The target was a winged helix-turn-helix domain-containing protein from Vibrionaceae.

Target sequence: MAIIAPIPRGERRRMKKAIQTTKDKDYARRLIALMQLHEGKTIVDVCRIISAARSSVGRWIDWFTQGGMDALHALPVGRPPTLPVSEMCAMLTILVQFSPQDFGYQRSRWSTELLTMQLNDVFQSTVAASTVRRWLPVSG

Starting binder sequence: MSAEEKALEELVELYEEYLARVKESGKISPELMNEFLRDVEKLFAKYGPYPEVAIVAIEMLKELKRIAKLQ

Predicted complex (target, then binder):
Amino acid sequence: MAIIAPIPRGERRRMKKAIQTTKDKDYARRLIALMQLHEGKTIVDVCRIISAARSSVGRWIDWFTQGGMDALHALPVGRPPTLPVSEMCAMLTILVQFSPQDFGYQRSRWSTELLTMQLNDVFQSTVAASTVRRWLPVSG
Amino acid sequence: MSAEEKALEELVELYEEYLARVKESGKISPELMNEFLRDVEKLFAKYGPYPEVAIVAIEMLKELKRIAKLQ
């Protein structure tokens, strides 16, 4: 079982560039850790390779899952994003119990795009569909 | 009383609790929003999922956010 969701190629490219250019050694370590998990290494292997505690790697996985590579900045630049991710995920759990027609859409089945539109309406936000797709365990 | 009507009645009671907390604190924190949504999920587990109840709950969440901004 994969420890993290697959990282999209575009994001991986940006992560590799950031590893090469950042002056923040801790940010680089966290990026490298997530890249190794993407490649299928275990948490134990990653902890050994980057000399990090298991609890630290667990937190980085949580930060990355919620806010992508930018969330791996643990201080002002890299603090968690302002998006209400856990609340949006809770709302997704509610929405999937209904049809899009119940909320005024003309389609009978949810898509990531429709769920994103509904989430953005509820939260008055501008989250991209690609971000919402990462929160969904299986594409419908 | 129907299950939908019972669910709406309980939703109103739930909303009143969260409204009081938002007015007292002047904020709607991520934790508070998540608690509200979990309680709504419990309502659907208890009474079944009704679209009208979900729509009202969503409007209640939006209203809590609006009131928090006015504080």

All structures and effects on binding described here were computed, not measured in a laboratory.

The first trial changed the binder's leucine 37 to tyrosine, in helix 2, and was predicted to be very harmful. Leu37 had rested against the target's Glu87, Ala90 and Ile94, whereas the variant could not be placed reliably. The larger, polar-tipped ring may have been a poor fit there.

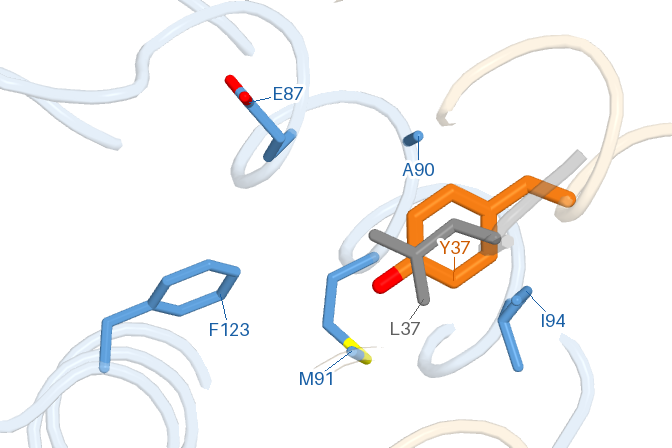
Leucine 37 to tyrosine near the target's Glu87, Ala90 and Ile94, with the old side chain gray, the new one orange and target residues blue. In every panel, a dashed line is a polar contact in that particular model; some don't hold up in repeat predictions, and the text doesn't count them.

Mutating proline 51 to arginine, in binder helix 3, was also predicted to do great harm. The proline had lain against the target's Phe98 and Asp102, and with arginine no trustworthy complex emerged. A compact, nonpolar ring probably suited that aromatic surface better than a long, flexible chain.

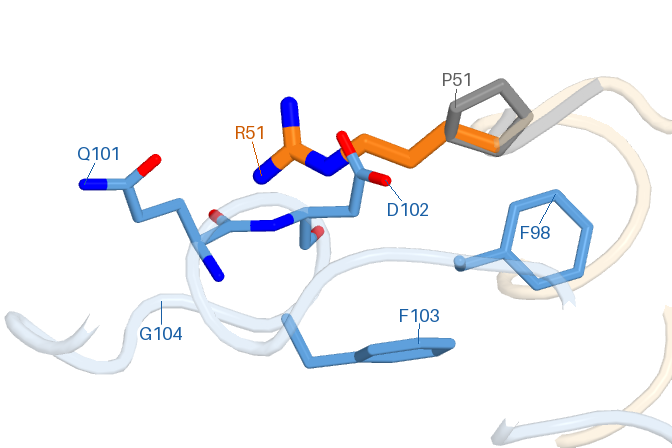
Proline 51 to arginine, overlaid on the earlier pose, near the target's Phe98 and Asp102.

Trial 3 changed asparagine 34 to tyrosine, in helix 2, a mutation predicted to be helpful. Asn34 had touched the target's Ser86 and Glu87. Tyrosine kept both and reached Val85 and Ala90, while the binder's Leu37 picked up the target's Met91. The broad ring plausibly covered more of the target helix, and this design became the baseline.

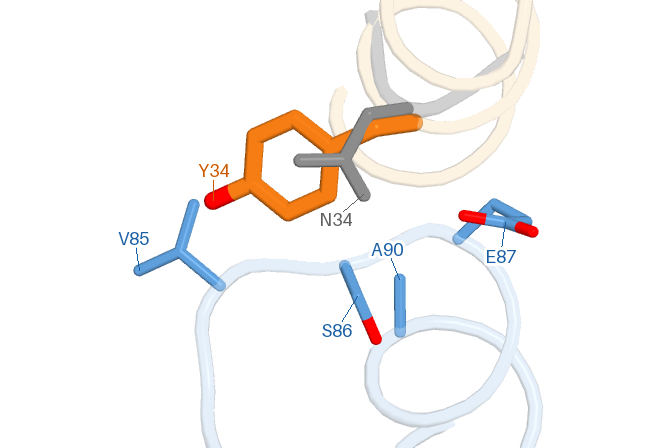
Asparagine 34 to tyrosine beside the target's Val85, Ser86, Glu87 and Ala90, with the old binder overlaid on the new pose.

Next came proline 30 to tyrosine with valine 40 to glycine, both in helix 2. The pair was predicted to be very harmful. Pro30 had only grazed the target's Glu87, while Val40 had sat against its Ile94. The variant's placement was uncertain. Glycine removes a nonpolar side chain and tends to loosen helices, but either mutation could have been responsible.

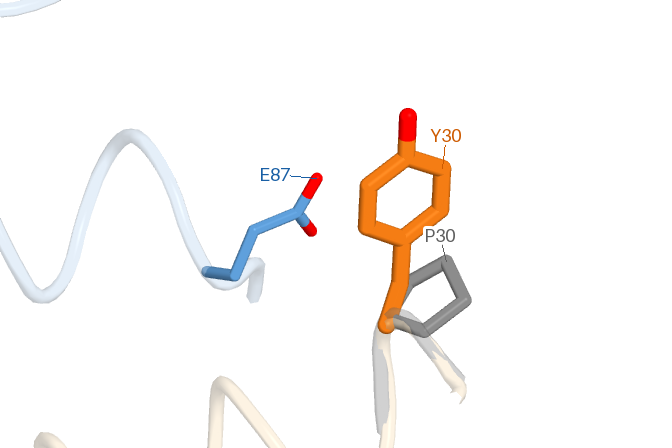
Proline 30 to tyrosine, overlaid on the earlier pose, near the target's Glu87.

In trial 5, phenylalanine 44 to histidine in helix 2 accompanied proline 51 to leucine, and the predicted harm was again large. Both original residues had touched the target's Phe98, with Phe44 also meeting Ile94. No dependable arrangement was found. Histidine is more polar and leucine lacks proline's rigid ring, so either might have disturbed this hydrophobic cluster.

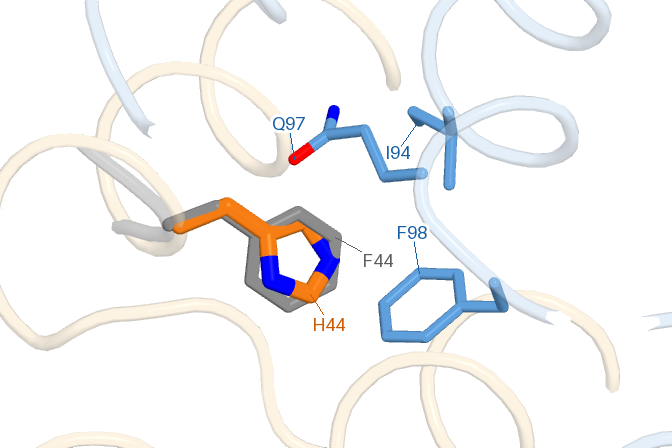
Phenylalanine 44 to histidine, overlaid on the earlier pose, near the target's Ile94 and Phe98.

Trial 6 paired isoleucine 55 to asparagine with lysine 65 to arginine, both in helix 3, and was predicted to be helpful. Asn55 kept isoleucine's contact with the target's Phe103 and added a hydrogen bond to the backbone of Asp102. Arg65 still touched the target's Phe123, but traded lysine's hydrogen bond to that backbone for a salt bridge with Glu87. Elsewhere, the binder's Met33 lost contact with Phe123. Either new polar link might explain the gain, and both mutations entered the baseline.

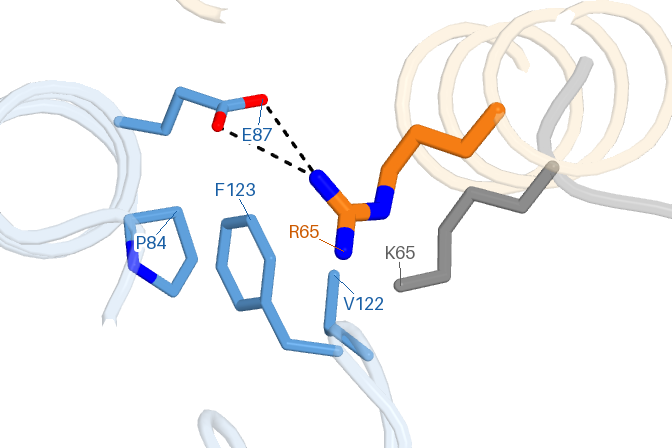
Lysine 65 to arginine near the target's Glu87 and Phe123.

Leucine 37 to valine, together with leucine 61 to methionine in helix 3, was predicted to be very harmful. The shorter Val37 kept the target's Ala90 and Met91 but lost Glu87. Met61 retained Phe123 and added Met91, and the binder's Glu41 and Arg65 gained hydrogen bonds to the target. Poorer filling at position 37 may have mattered, although the contacts hardly explained so large a drop.

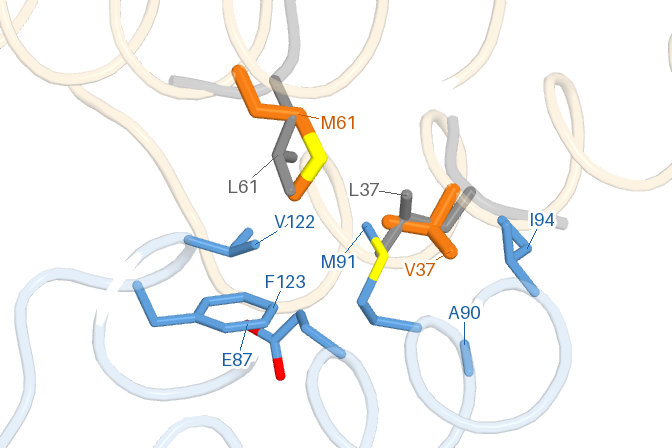
Leucine 37 to valine and leucine 61 to methionine near the target's Glu87, Ala90, Met91 and Phe123.

Trial 8 combined leucine 61 to lysine with lysine 62 to methionine, in helix 3, and came out harmful in the prediction. Lys61 kept the target's Phe123, reached Met91 and formed a salt bridge with Glu87. Met62 touched the target's Val122 and Arg59 but gave up the salt bridge to Asp121. The binder's Phe44 also lost Ile94, and its Arg65 lost Phe123. Those losses, or the cost of a charge beside nonpolar residues, may have outweighed the gains.

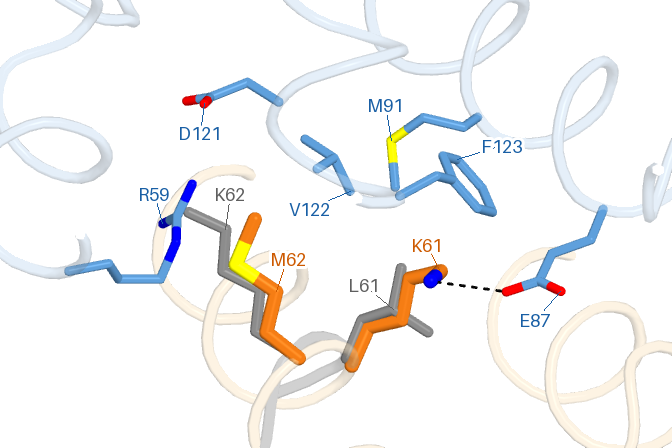
Leucine 61 to lysine and lysine 62 to methionine near the target's Glu87, Asp121 and Phe123, with the old binder overlaid on the new pose.

Leucine 37 to valine returned in trial 9, alongside arginine 65 to tyrosine. Severe harm was predicted. The complex was too uncertain to read, but tyrosine could not have reproduced arginine's salt bridge to the target's Glu87. Both designs containing Val37 had fared badly, which cast suspicion on it without isolating it.

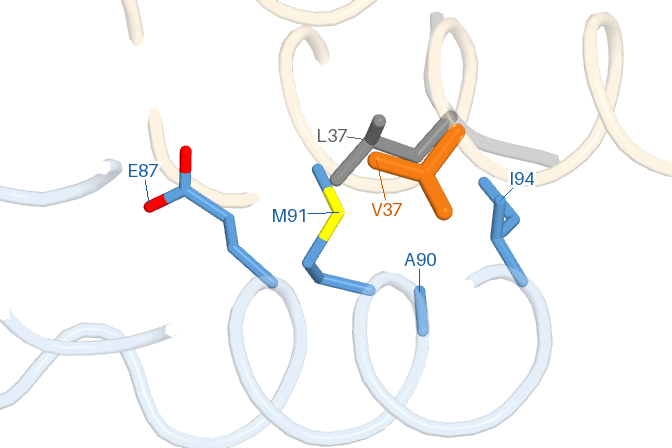
Leucine 37 to valine, overlaid on the earlier pose, near the target's Glu87, Ala90 and Met91.

On its own, lysine 62 to glutamine was predicted to be harmless, with no real gain. Glutamine stayed against the target's Val122 and replaced the Asp121 salt bridge with hydrogen bonds to the backbone of both residues. A long polar side chain apparently sufficed without a charge. The baseline kept lysine.

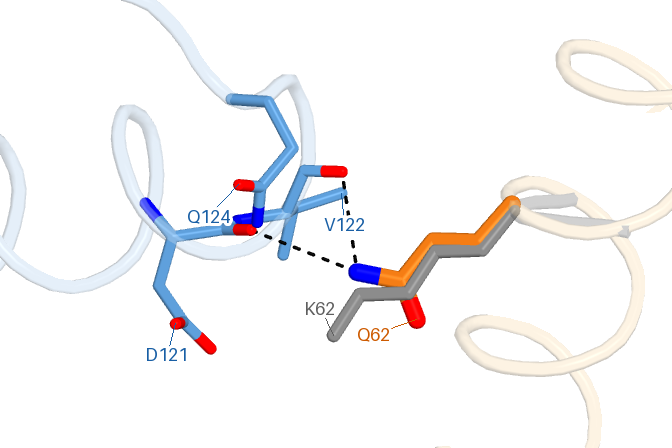
Lysine 62 to glutamine beside the target's Asp121 and Val122.

Trial 11, glutamate 41 to aspartate in helix 2, was predicted to be neutral. Glu41 had leaned on the target's Thr93 and Ile94, while the shorter aspartate hydrogen-bonded to Gln97 instead. The exchange seemed roughly even, and glutamate stayed.

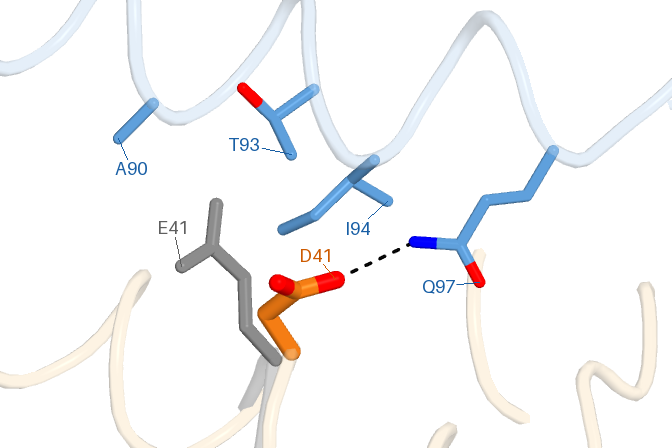
Glutamate 41 to aspartate near the target's Thr93, Ile94 and Gln97.

Changing leucine 37 to arginine and glutamate 41 to histidine was predicted to be highly harmful. The original pair had covered the target helix from Glu87 to Ile94, and the variant had no credible docking position. Arginine's charge may have been unwelcome beside the target's Ala90 and Met91, though histidine could have contributed.

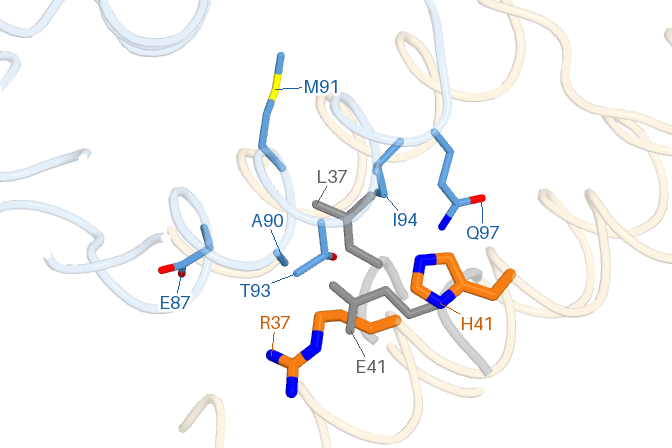
Leucine 37 to arginine and glutamate 41 to histidine near the target's Ala90, Met91, Thr93 and Ile94.

For trial 13, asparagine 55 to tryptophan, the prediction was that the mutation was harmful. Asparagine's links to the target's Asp102 backbone and Phe103 disappeared, and tryptophan found no lasting partner. The binder's Ala54 lost Phe103 too. This spot seemed to suit a small hydrogen-bonding group better than a bulky ring.

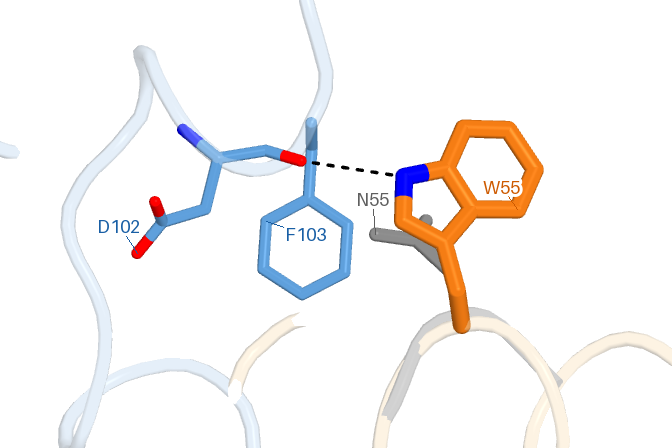
Asparagine 55 to tryptophan near the target's Asp102 and Phe103.

Tyrosine 34 to glutamine with lysine 62 to valine was predicted to be harmful as well. The binder settled differently: Gln34 hydrogen-bonded to the target's Gln118 and Asp121, away from tyrosine's site, and Val62 met Phe98 instead of Asp121 and Val122. Either lost set of contacts might have allowed the shift.

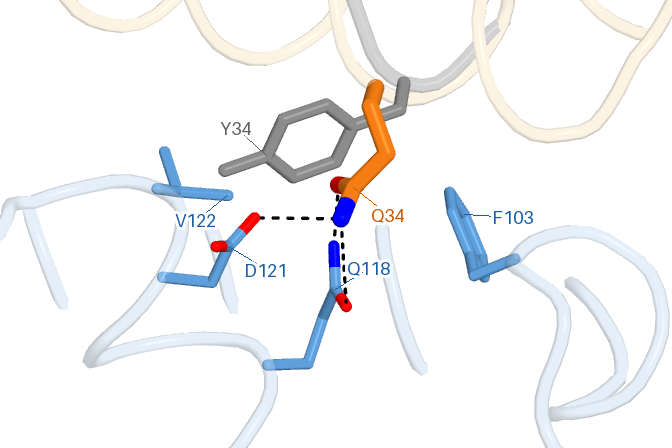
Tyrosine 34 to glutamine near the target's Gln118 and Asp121, with the old binder overlaid on the new pose.

Trial 15 changed tyrosine 34 to glutamate and glutamate 41 to lysine, which together were predicted to be very harmful. The binder again moved, and neither new residue held a consistent contact. In the baseline arrangement, Glu34 would have faced the target's Glu87, so repulsion was one possible cause, as was the charge reversal at position 41.

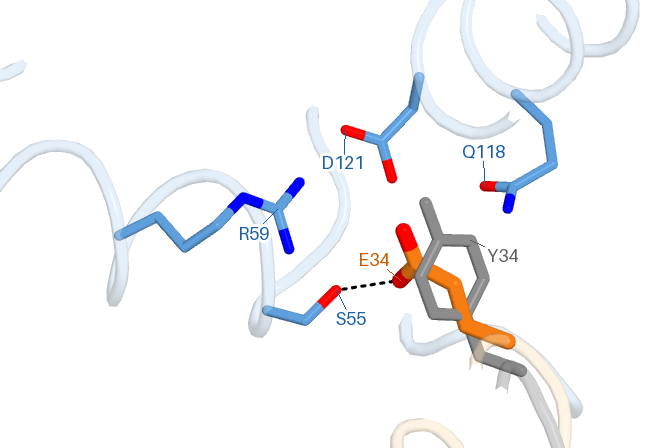
Tyrosine 34 to glutamate, with the old binder overlaid on the new pose and the target's Ser55, Arg59, Gln118 and Asp121 drawn.

Leucine 61 to phenylalanine was predicted to be harmless, performing about like the baseline. The ring kept the target's Phe123 and also reached Glu87, Met91 and Val122. There appeared to be room for it, but the extra contacts brought no evident benefit, and leucine remained.

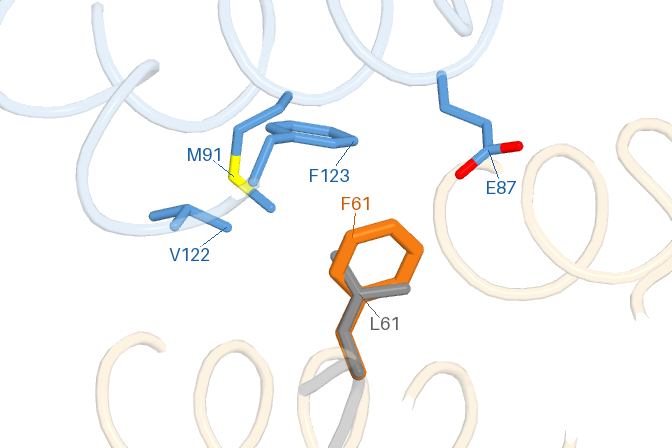
Leucine 61 to phenylalanine near the target's Glu87, Met91, Val122 and Phe123.

The best design overall was that of trial 6, carrying asparagine 34 to tyrosine, isoleucine 55 to asparagine and lysine 65 to arginine. It was predicted to be far better than the start, with a confidently modelled interface.

Final binder sequence: MSAEEKALEELVELYEEYLARVKESGKISPELMYEFLRDVEKLFAKYGPYPEVANVAIEMLKELRRIAKLQ

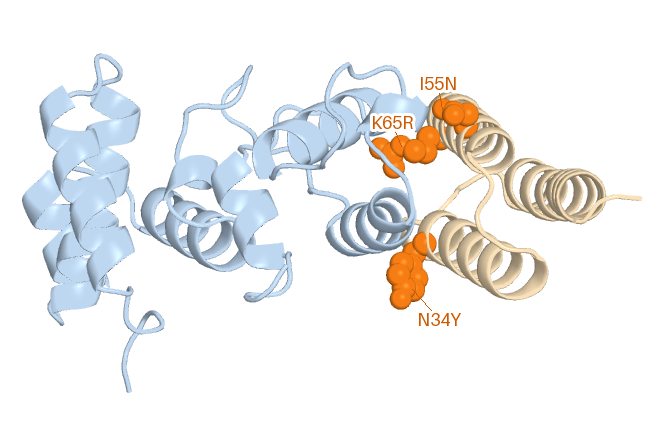
The final complex, with the target pale blue, the binder pale orange and side chains that differ from the start as orange spheres.

Taken together, the predictions favored two binder helices covering the target's hydrophobic Met91, Ile94, Phe98, Phe103, Val122 and Phe123. In helix 2, they favored tyrosine at 34 against the target's Ser86, Glu87 and Ala90, leucine at 37, and nonpolar Val40 and Phe44, though those two were changed only alongside other mutations. In helix 3, the preferred design kept Pro51 against the target's Phe98, along with the untested Ala54 and Ile58, and leucine or phenylalanine served at 61.

Among polar contacts, the predictions favored asparagine at 55 for the target's Asp102 backbone and arginine at 65 for its Glu87, a gain seen only as a pair. Lysine or glutamine suited binder position 62, and either acidic residue suited 41. They argued against tyrosine at 37, arginine at 51 and tryptophan at 55, and against the combinations that replaced Tyr34 or Leu37. Extra contacts alone did not ensure better predicted binding.